The target is a transcriptional regulator: MMNNVGKRIEELRKQKGLSRPAFCDDESGLSVRQLARIEKGEFHPTLKTLEHIAEKLEIPAYILMPDYQELPERYKEIKYFLLHHPDYGDKKLQEQKDAYFDEIFEDFYENLPRDEQIMIDCLQAIDQVRAGQNSLYGQGVLENSFDSLVDVEPFHTSTLLKSRLYFLCALMDGLNSGFIKETTQEEIVLLFKKLCHQIEETELEDLYLLRDALFAALCCLELVGEFSYFKMAVDKLNYIMNRTRDFQKKPLILMVEWKYYIQCDFNEANRKYKEAKMVAQIFGNEELITSLDGEWKEDIKKYIQ

The starting design is a 72-residue minibinder: SRYERILDRLERKARGFPPEIRHMIEIIVGLNRMARTNPDFQGFKLSEEQLEKLLEFMDELAEEYEAERRRR

Here is the predicted structure of the unmutated complex.
């Protein structure tokens, strides 16, 4: 196998429309001459130089590593399905997801790069935490997740999934104990704000993941009675919906909105509840309608008393 | 067909709704019309029973909008 990292760098740089001088800018991290030698295969770059180049190309550094291999097409198809198809409690879709996880772990997982393994672990952990309604499986995957998330900027696929898992674990712990620790509440608010801040700069394929992380965070904030962010969150979630054209989540956005209005305008809350049911019916989602009815009934009891 | 008549009713009733909701209904009506002749759109197809339930929810919501207008 010939050393083709230089050719790969040249191709990626040209795809961004950058000449060597434009790419190197003031040459503080890499000179034009060094880049030219690297691209021609005449100079063997250090790991630090490859990391700098990857940063300038806005790609993960592993793409430039000598042992990089293209991900299998079948794996990429399954990954796309797992990342982007909501199941909304649909048993057939959940069975399909379970089969896809089985296929990944049997056929691909051992040969995946570490970052892909972490992503698959997070995806499975999200399903396990939701199904088991406890955080134990998620805690094993998260380890020191908040510490690894606090300095992330920007969030991408794996860190968005970690954020969602973090929020879901905090939610399950809070539901089981009846409260969320104040330090954890502060962490939730901090991460929520960081996620909101990057929405307009987030690529389309990651917007779905960012949305789901925001929903998880809002569940945590609802549990602690913190509704001050809900109106702004509705605006952000509608923005994402319009960018993604994924209108199937509109009933959940309307639910966030009714939870805000219950605090201050019951008539508006009631309209949002009825709108949520109608939109869910537009998509033929009868299980969602049942869930919306249940949630509304509980919300009325809690706040109208 | 009865199916077509239900879709026509949905489209007509949607005209009295706020623009975002109207657009969602118009899109699903169009997708269901295409699903009649194009297998690629079968995933969007709603049954007659599901479409009739949608009409019922729309009627309830229209009454809510009217009641709210009278209160103001």
């Amino acid at each position: 196998m010939m050393n083709n990292v230089g050719k790969r760098i040249e191709e990626l740089r040209k795809q961004k429309g950058l000449s060597r001088p434009a790419f190197c800018d003031d040459e503080s991290g890499l000179s034009v001459r060094q880049l030219a030698r690297i691209e021609k295969g005449e100079f063997h770059p250090t790991l630090k130089t490859l990391e700098h180049i990857a940063e300038k190309l806005e790609i993960p550094a592993y793409i430039l590593m000598p042992d990089y291999q293209e991900l299998p097409e079948r794996y990429k198809e399954i990954k796309y399905f797992l990342l982007h198809h909501p199941d909304y409690g649909d048993k057939k879709l959940q069975e399909q997801k379970d089969a896809y996880f089985d296929e990944i772990f049997e056929d691909f997982y051992e040969n995946l790069p570490r970052d892909e393994q972490i992503m698959i672990d997070c995806l499975q952990a999200i399903d396990q935490v939701r199904a088991g309604q406890n955080s134990l499986y998620g805690q094993g995957v998260l380890e020191n997740s908040f510490d690894s998330l606090v300095d992330v900027e920007p969030f991408h696929t794996s860190t968005l999934l970690k954020s969602r898992l973090y929020f879901l674990c905090a939610l399950m712990d809070g539901l089981n104990s009846g409260f969320i620790k104040e330090t954890t509440q502060e962490e939730i608010v901090l991460l929520f704000k960081k996620l909101c801040h990057q929405i307009e700069e987030t690529e389309l394929e990651d917007l779905y993941l960012l949305r789901d992380a925001l929903f998880a965070a809002l569940c945590c904030l609802e549990l602690v009675g913190e509704f001050s962010y809900f109106k702004m969150a509705v605006d952000k979630l509608n923005y994402i919906m319009n960018r993604t054209r994924d209108f199937q989540k509109k009933p959940l956005i309307l639910m966030v909105e009714w939870k805000y209005y219950i605090q201050c305008d019951f008539n508006e809350a009631n309209r949002k509840y009825k709108e949520a049911k109608m939109v869910a019916q537009i998509f033929g989602n009868e299980e969602l309608i049942t869930s919306l009815d249940g949630e509304w009934k509980e919300d009325i009891k809690k706040y109208i008393q | 067909s009865r199916y077509e008549r239900i879709l026509d009713r949905l489209e007509r009733k949607a005209r009295g709704f706020p623009p975002e909701i109207r657009h969602m209904i118009e899109i699903i009506v169009g997708l269901n019309r295409m699903a009649r002749t194009n297998p690629d759109f079968q995933g969007f197809k709603l049954s007659e029973e599901q479409l009739e339930k949608l009409l019922e929810f729309m009627d309830e919501l229209a009454e809510e909008y009217e009641a709210e207008r009278r209160r103001r």

The site is a mostly helical patch of the target. M278, V279 and I282 form a hydrophobic strip, with F247 and K250 nearby and R271, K274, E275, K277 and Q281 alongside. The binder meets it mainly with helices 2 and 4. Residues numbered above 200 belong to the target, and all others to the binder.

All structures and effects here come from computation, so they are plausible predictions that no experiment has checked. Each round modifies the template, meaning the best design so far, and is judged against it.

The first round combines I28V in helix 2 with L61F in helix 4. I28 rests against I282, while L61 lies among K274, E275 and M278. With these replacements, affinity will probably fall sharply. The model cannot place the binder with confidence, so there are no new contacts to read. A rigid ring may crowd the space around position 61, but the pair cannot be separated. The starting design remains the template.

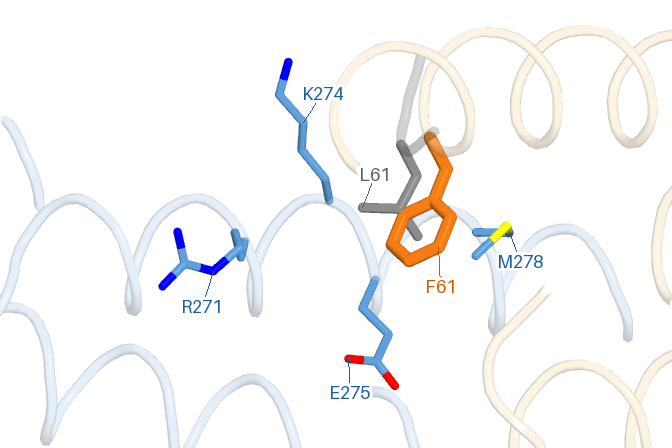
L61F beside R271, K274, E275 and M278, with the old side chain gray, the new one orange and the target's residues blue. In every panel, a dashed line is a polar contact in that particular model; only those that persist from model to model count as bonds in the text.

Next comes E64D in helix 4, where the glutamate touches R271 and forms a salt bridge with K274. This replacement yields a binder predicted to be tighter. Aspartate keeps the bridge and gives up the R271 contact. Its shorter side chain may hold the same charge in place with less flexibility to lose on binding. E64D enters the template.

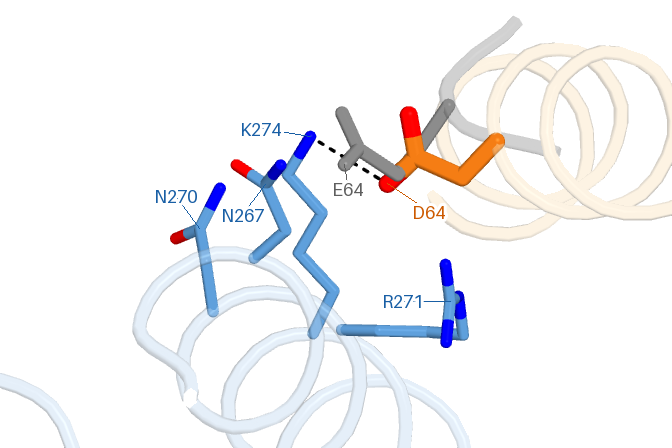
E64D with target residues N267, N270, R271 and K274.

Round three tries F57Q, replacing a helix 4 ring that lies across K277, M278 and Q281. In this variant, the modelled association is weaker than in the template. Glutamine still reaches M278 and Q281 but loses K277. A polar amide is probably a poor cover for the nonpolar M278, and the replacement is dropped.

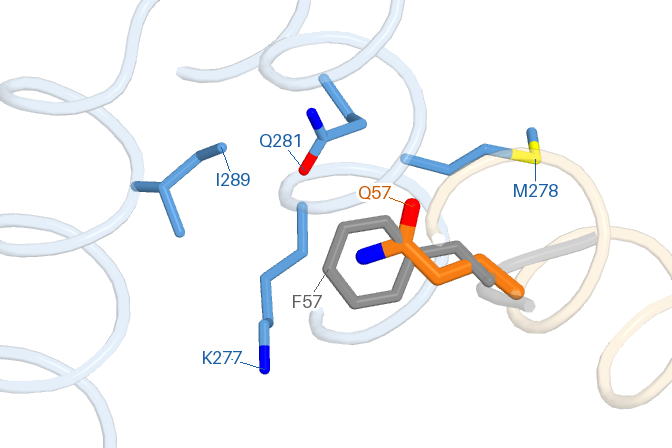
F57Q with target residues K277, M278, Q281 and I289.

F17L and L46A both alter loops. F17 leans on M278, and L46 only grazes the stretch from Q281 to G284. The verdict on the pair is probably a much worse binder. No reliable bound arrangement emerges. Both replacements remove nonpolar bulk, which may support the binder's own fold as well as the interface. Neither is kept.

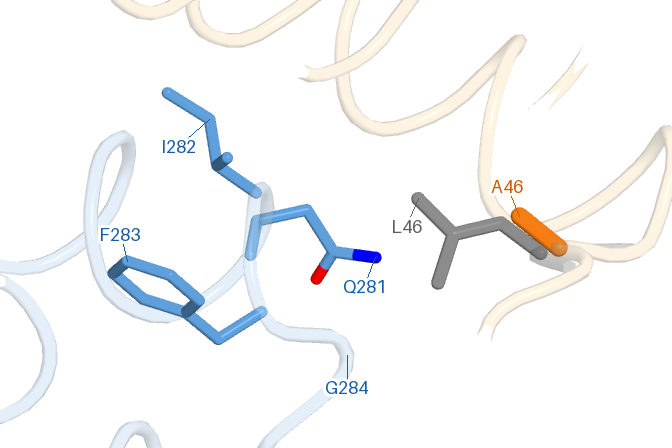
L46A, overlaid on the earlier design's pose, near Q281, I282, F283 and G284.

Round five pairs L10I with F57M. L10, in helix 1, has no lasting contact with the target, while F57 covers K277, M278 and Q281. Compared with the template, the pair produces tighter predicted binding. I10 also stays off the target, and M57 touches M278 and Q281. Glutamine reached those same partners, so methionine's nonpolar character may be what matters, although L10I could contribute through the fold. Both replacements join the template.

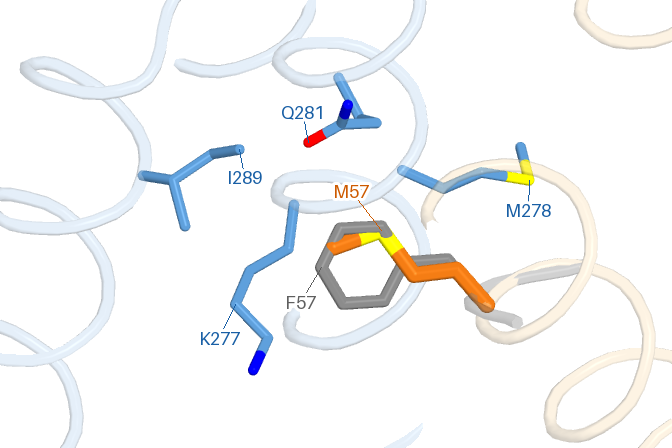
F57M with target residues K277, M278, Q281 and I289.

I28S puts a small polar residue where isoleucine rests against I282. With this replacement, affinity will probably increase. Serine only brushes I282, and the lost contact does not explain the gain. Less bulk here might let the helix settle differently. I28S is carried forward. Its result also suggests that L61F was the likelier problem in the first round, though valine was never tested alone.

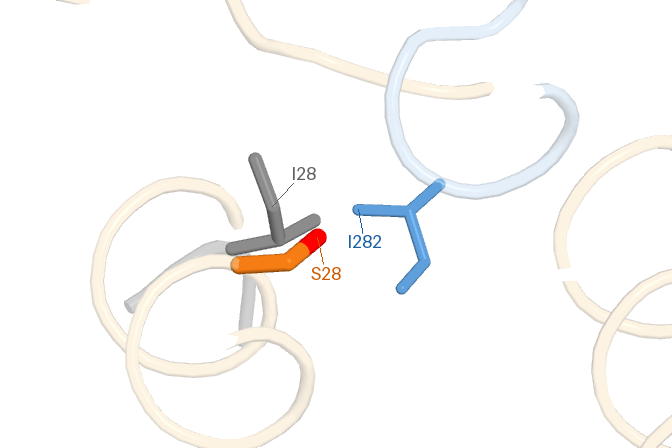
I28S beside the target's I282.

Round seven tests M24T in helix 2, where methionine in the current template contacts F247 and K250. The replacement yields a binder expected to be looser. Threonine loses both partners and touches F283 instead. It is probably too short to span the same surface, so M24 stays.

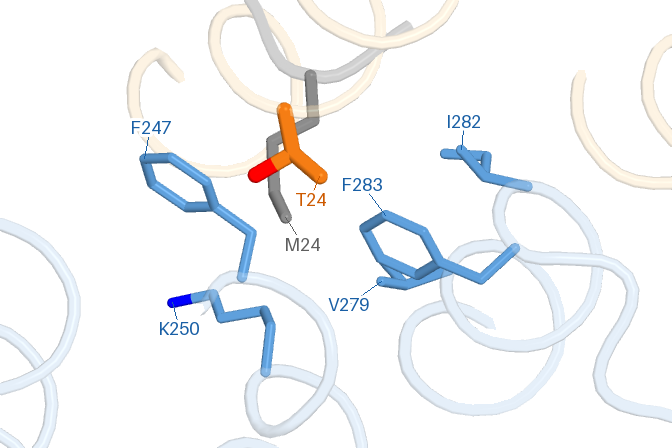
M24T with target residues F247, K250, V279, I282 and F283.

M24Y is then combined with I25V. M24 lies against F247 and K250, and I25 against M278. In this variant, predicted binding is about as strong as in the template. Y24 contacts K250 and F283, while V25 holds on to M278. Elsewhere, I21 gains contact with M278, S28 with I282 and D64 with R271. The pair seems tolerated, but the added contacts bring no clear advantage, and the template is unchanged.

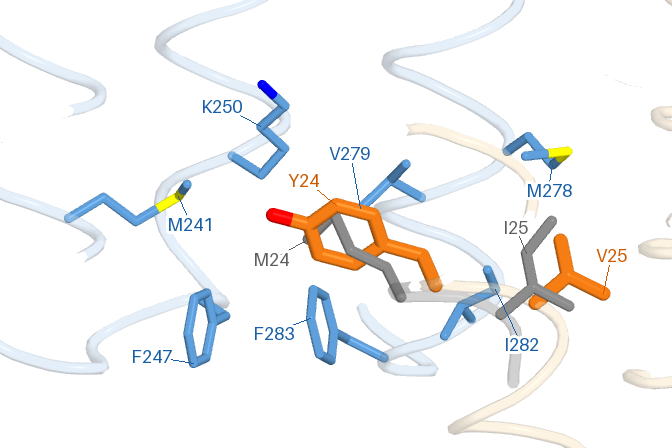
M24Y and I25V with target residues M241, F247, K250, M278, V279, I282 and F283.

Round nine makes F17M alone, replacing the loop ring that leans on M278. This is probably a neutral change for binding. Methionine keeps that contact, while I21 picks up M278, M24 picks up M241 and D64 picks up R271. An aromatic ring therefore seems dispensable if another long nonpolar group takes its place. The template retains F17.

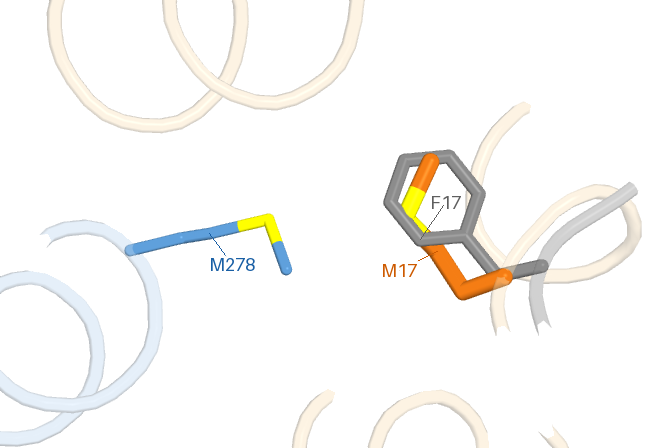
F17M beside the target's M278.

F17Y comes together with Q50K. F17 contacts M278, and Q50, in helix 4, makes a backbone hydrogen bond to Q281. Relative to the template, the pair produces much looser predicted binding. Y17 still meets M278, and K50 keeps the Q281 bond while adding one to the backbone of G284. L61, however, loses M278. The new hydroxyl or the new charge may shift the binder off that residue, at a cost the extra hydrogen bond does not repay. Both are discarded.

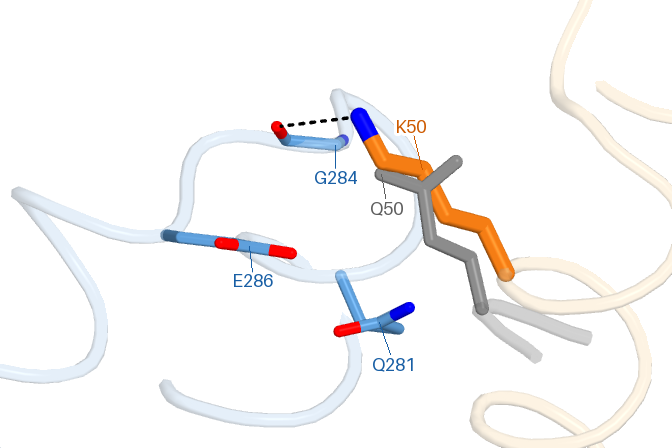
Q50K with target residues Q281, G284 and E286.

Round eleven is Y65S. This helix 4 tyrosine lies against R271 and hydrogen-bonds to E275. With serine in its place, affinity will probably decrease. S65 scarcely reaches R271 and loses the bond to E275. I25 also slips off M278, and E68 no longer nestles against R271. The ring likely supplies both a surface for the arginine and the reach that its hydroxyl needs, so Y65 stays.

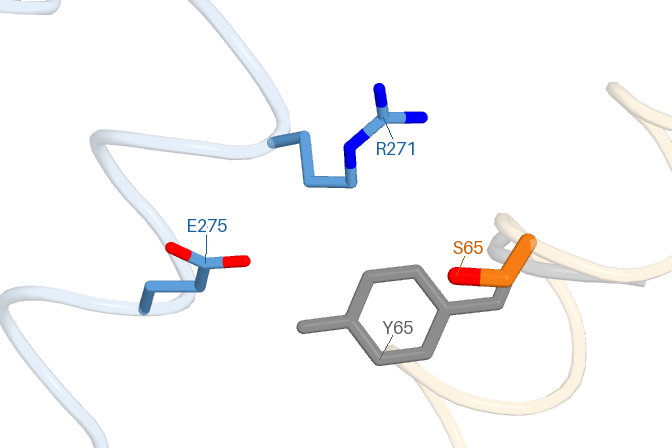
Y65S with target residues R271 and E275.

M24F returns to the methionine that contacts F247 and K250. It yields a binder predicted to be roughly equivalent to the template. Phenylalanine keeps both partners and adds M241 and F283, while D64 gains R271. The patch appears to have room for a ring without rewarding the extra coverage. The replacement is not adopted.

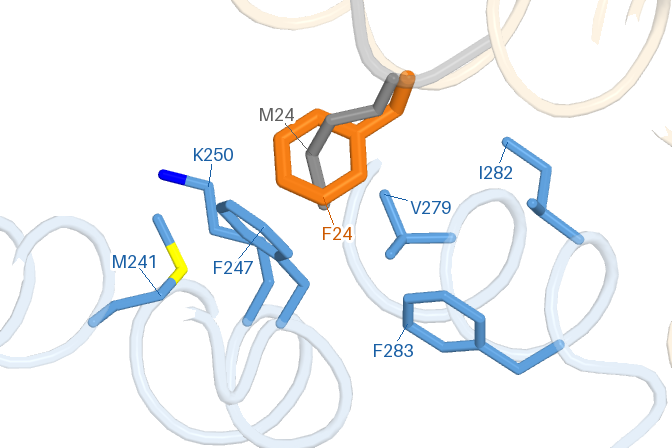
M24F with target residues M241, F247, K250, V279, I282 and F283.

Round thirteen tries L61R, at the leucine set among K274, E275 and M278. In this variant, the modelled association is far weaker than in the template. Arginine touches K274 and M278 and forms a salt bridge with E275, and S28 gains a hydrogen bond to the backbone of I282. However, I25 and M58 lose M278, D64 loses its bridge to K274, and E68 sits near the like-charged E268. As suspected for phenylalanine, a larger side chain here seems to disturb the surrounding fit. L61 is retained.

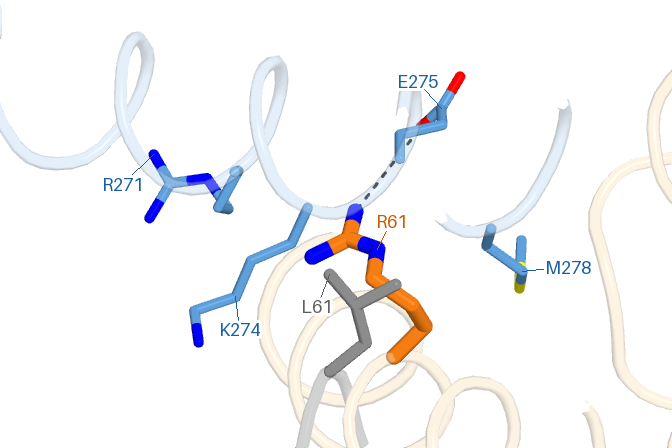
L61R with target residues R271, K274, E275 and M278.

I25K and E68L swap chemistry in opposite directions. I25 rests on M278, while E68, in helix 4, lies against R271 and forms a salt bridge with it. The result is probably a much worse binder. The model finds no trustworthy placement. A charge beside M278 or the removal of R271's acidic partner could each be responsible, and neither replacement is kept.

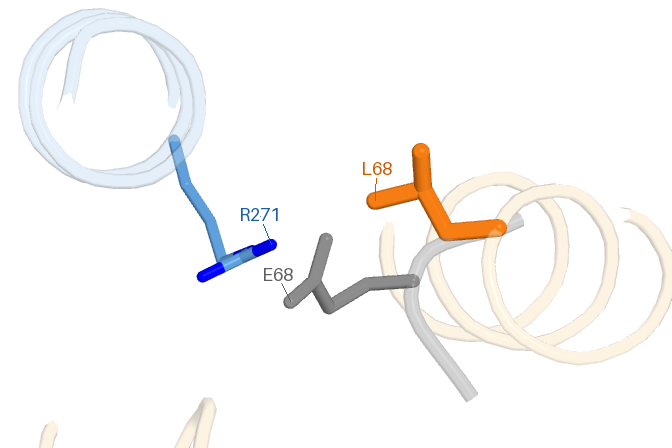
E68L beside the target's R271.

Round fifteen combines Y65H and E68R. Both original residues contact R271, with Y65 also hydrogen-bonding to E275 and E68 supplying the salt bridge. Against the template, the pair produces far looser predicted binding. H65 makes no stable target contact, and I25 loses M278. R68 bridges to E268 and still touches R271, but now sets positive charge against positive charge. That repulsion and the missing tyrosine contacts may both contribute. The template stands.

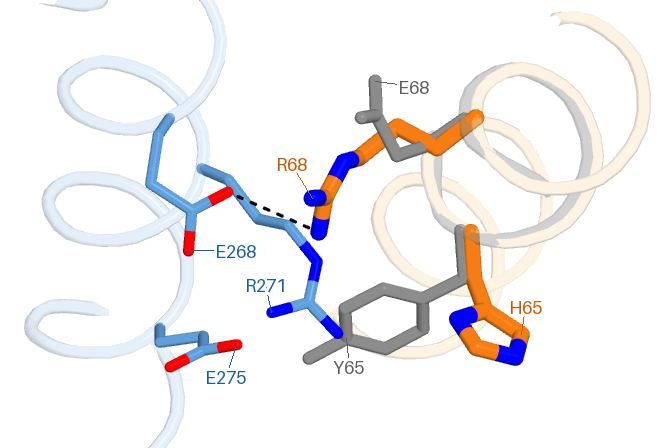
Y65H and E68R with target residues E268, R271 and E275.

M24R brings a charge to the position that contacts F247 and K250. With this replacement, affinity will probably decrease. Arginine keeps F247 but loses K250, plausibly because the two positive groups avoid each other. Length alone seems insufficient here, and M24 remains.

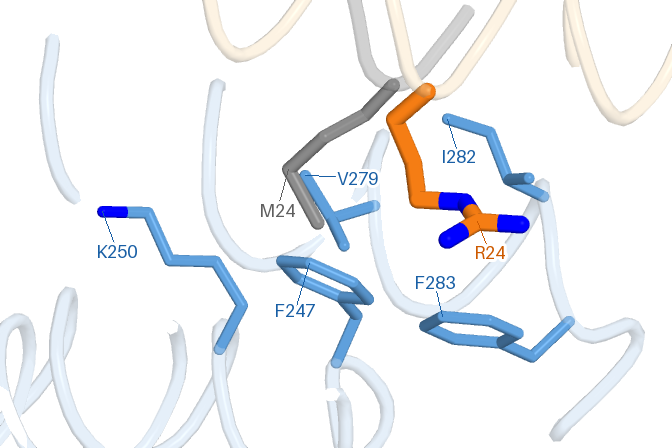
M24R with target residues F247, K250, V279, I282 and F283.

The best design overall is the template established in round six, carrying L10I, I28S, F57M and E64D. It is predicted to bind far better than the starting design, with a confidently modelled interface.

Its sequence is: SRYERILDRIERKARGFPPEIRHMIEISVGLNRMARTNPDFQGFKLSEEQLEKLLEMMDELAEDYEAERRRR

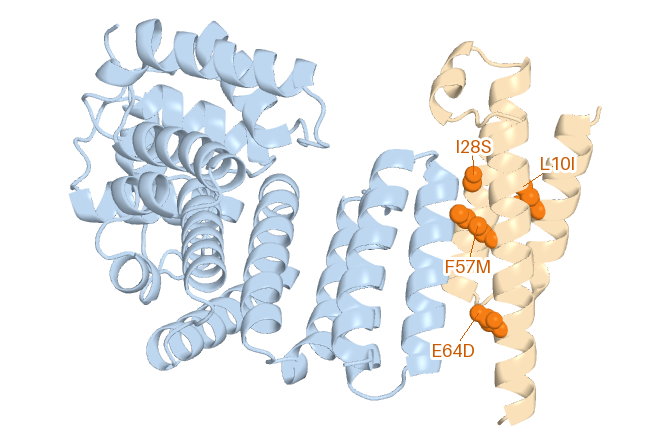
The whole final complex, with the target pale blue, the binder pale orange and the side chains that differ from the start as orange spheres.

For this target, the predictions favor nonpolar cover around M278, supplied by binder positions 17, 25, 57, 58 and 61. Phenylalanine or methionine serves at 17, methionine suits 57, and leucine is the safest choice at 61. Position 24, facing F247 and K250, prefers a large uncharged side chain, while a small serine is favored at 28.

Around that core, the predictions favor acids facing the target's basic residues: E20 at K250, E60 and D64 at K274, and E68 at R271. Y65 links R271 and E275, and Q50, K53 and L54 hold Q281, although E20, Q50, K53, L54 and E60 were never varied alone. They argue against extra bulk at 61, a polar amide at 57, short side chains at 24 or 65, and positive charge facing K250 or R271. A new salt bridge or hydrogen bond is unlikely to help if it comes at the expense of the fit around M278.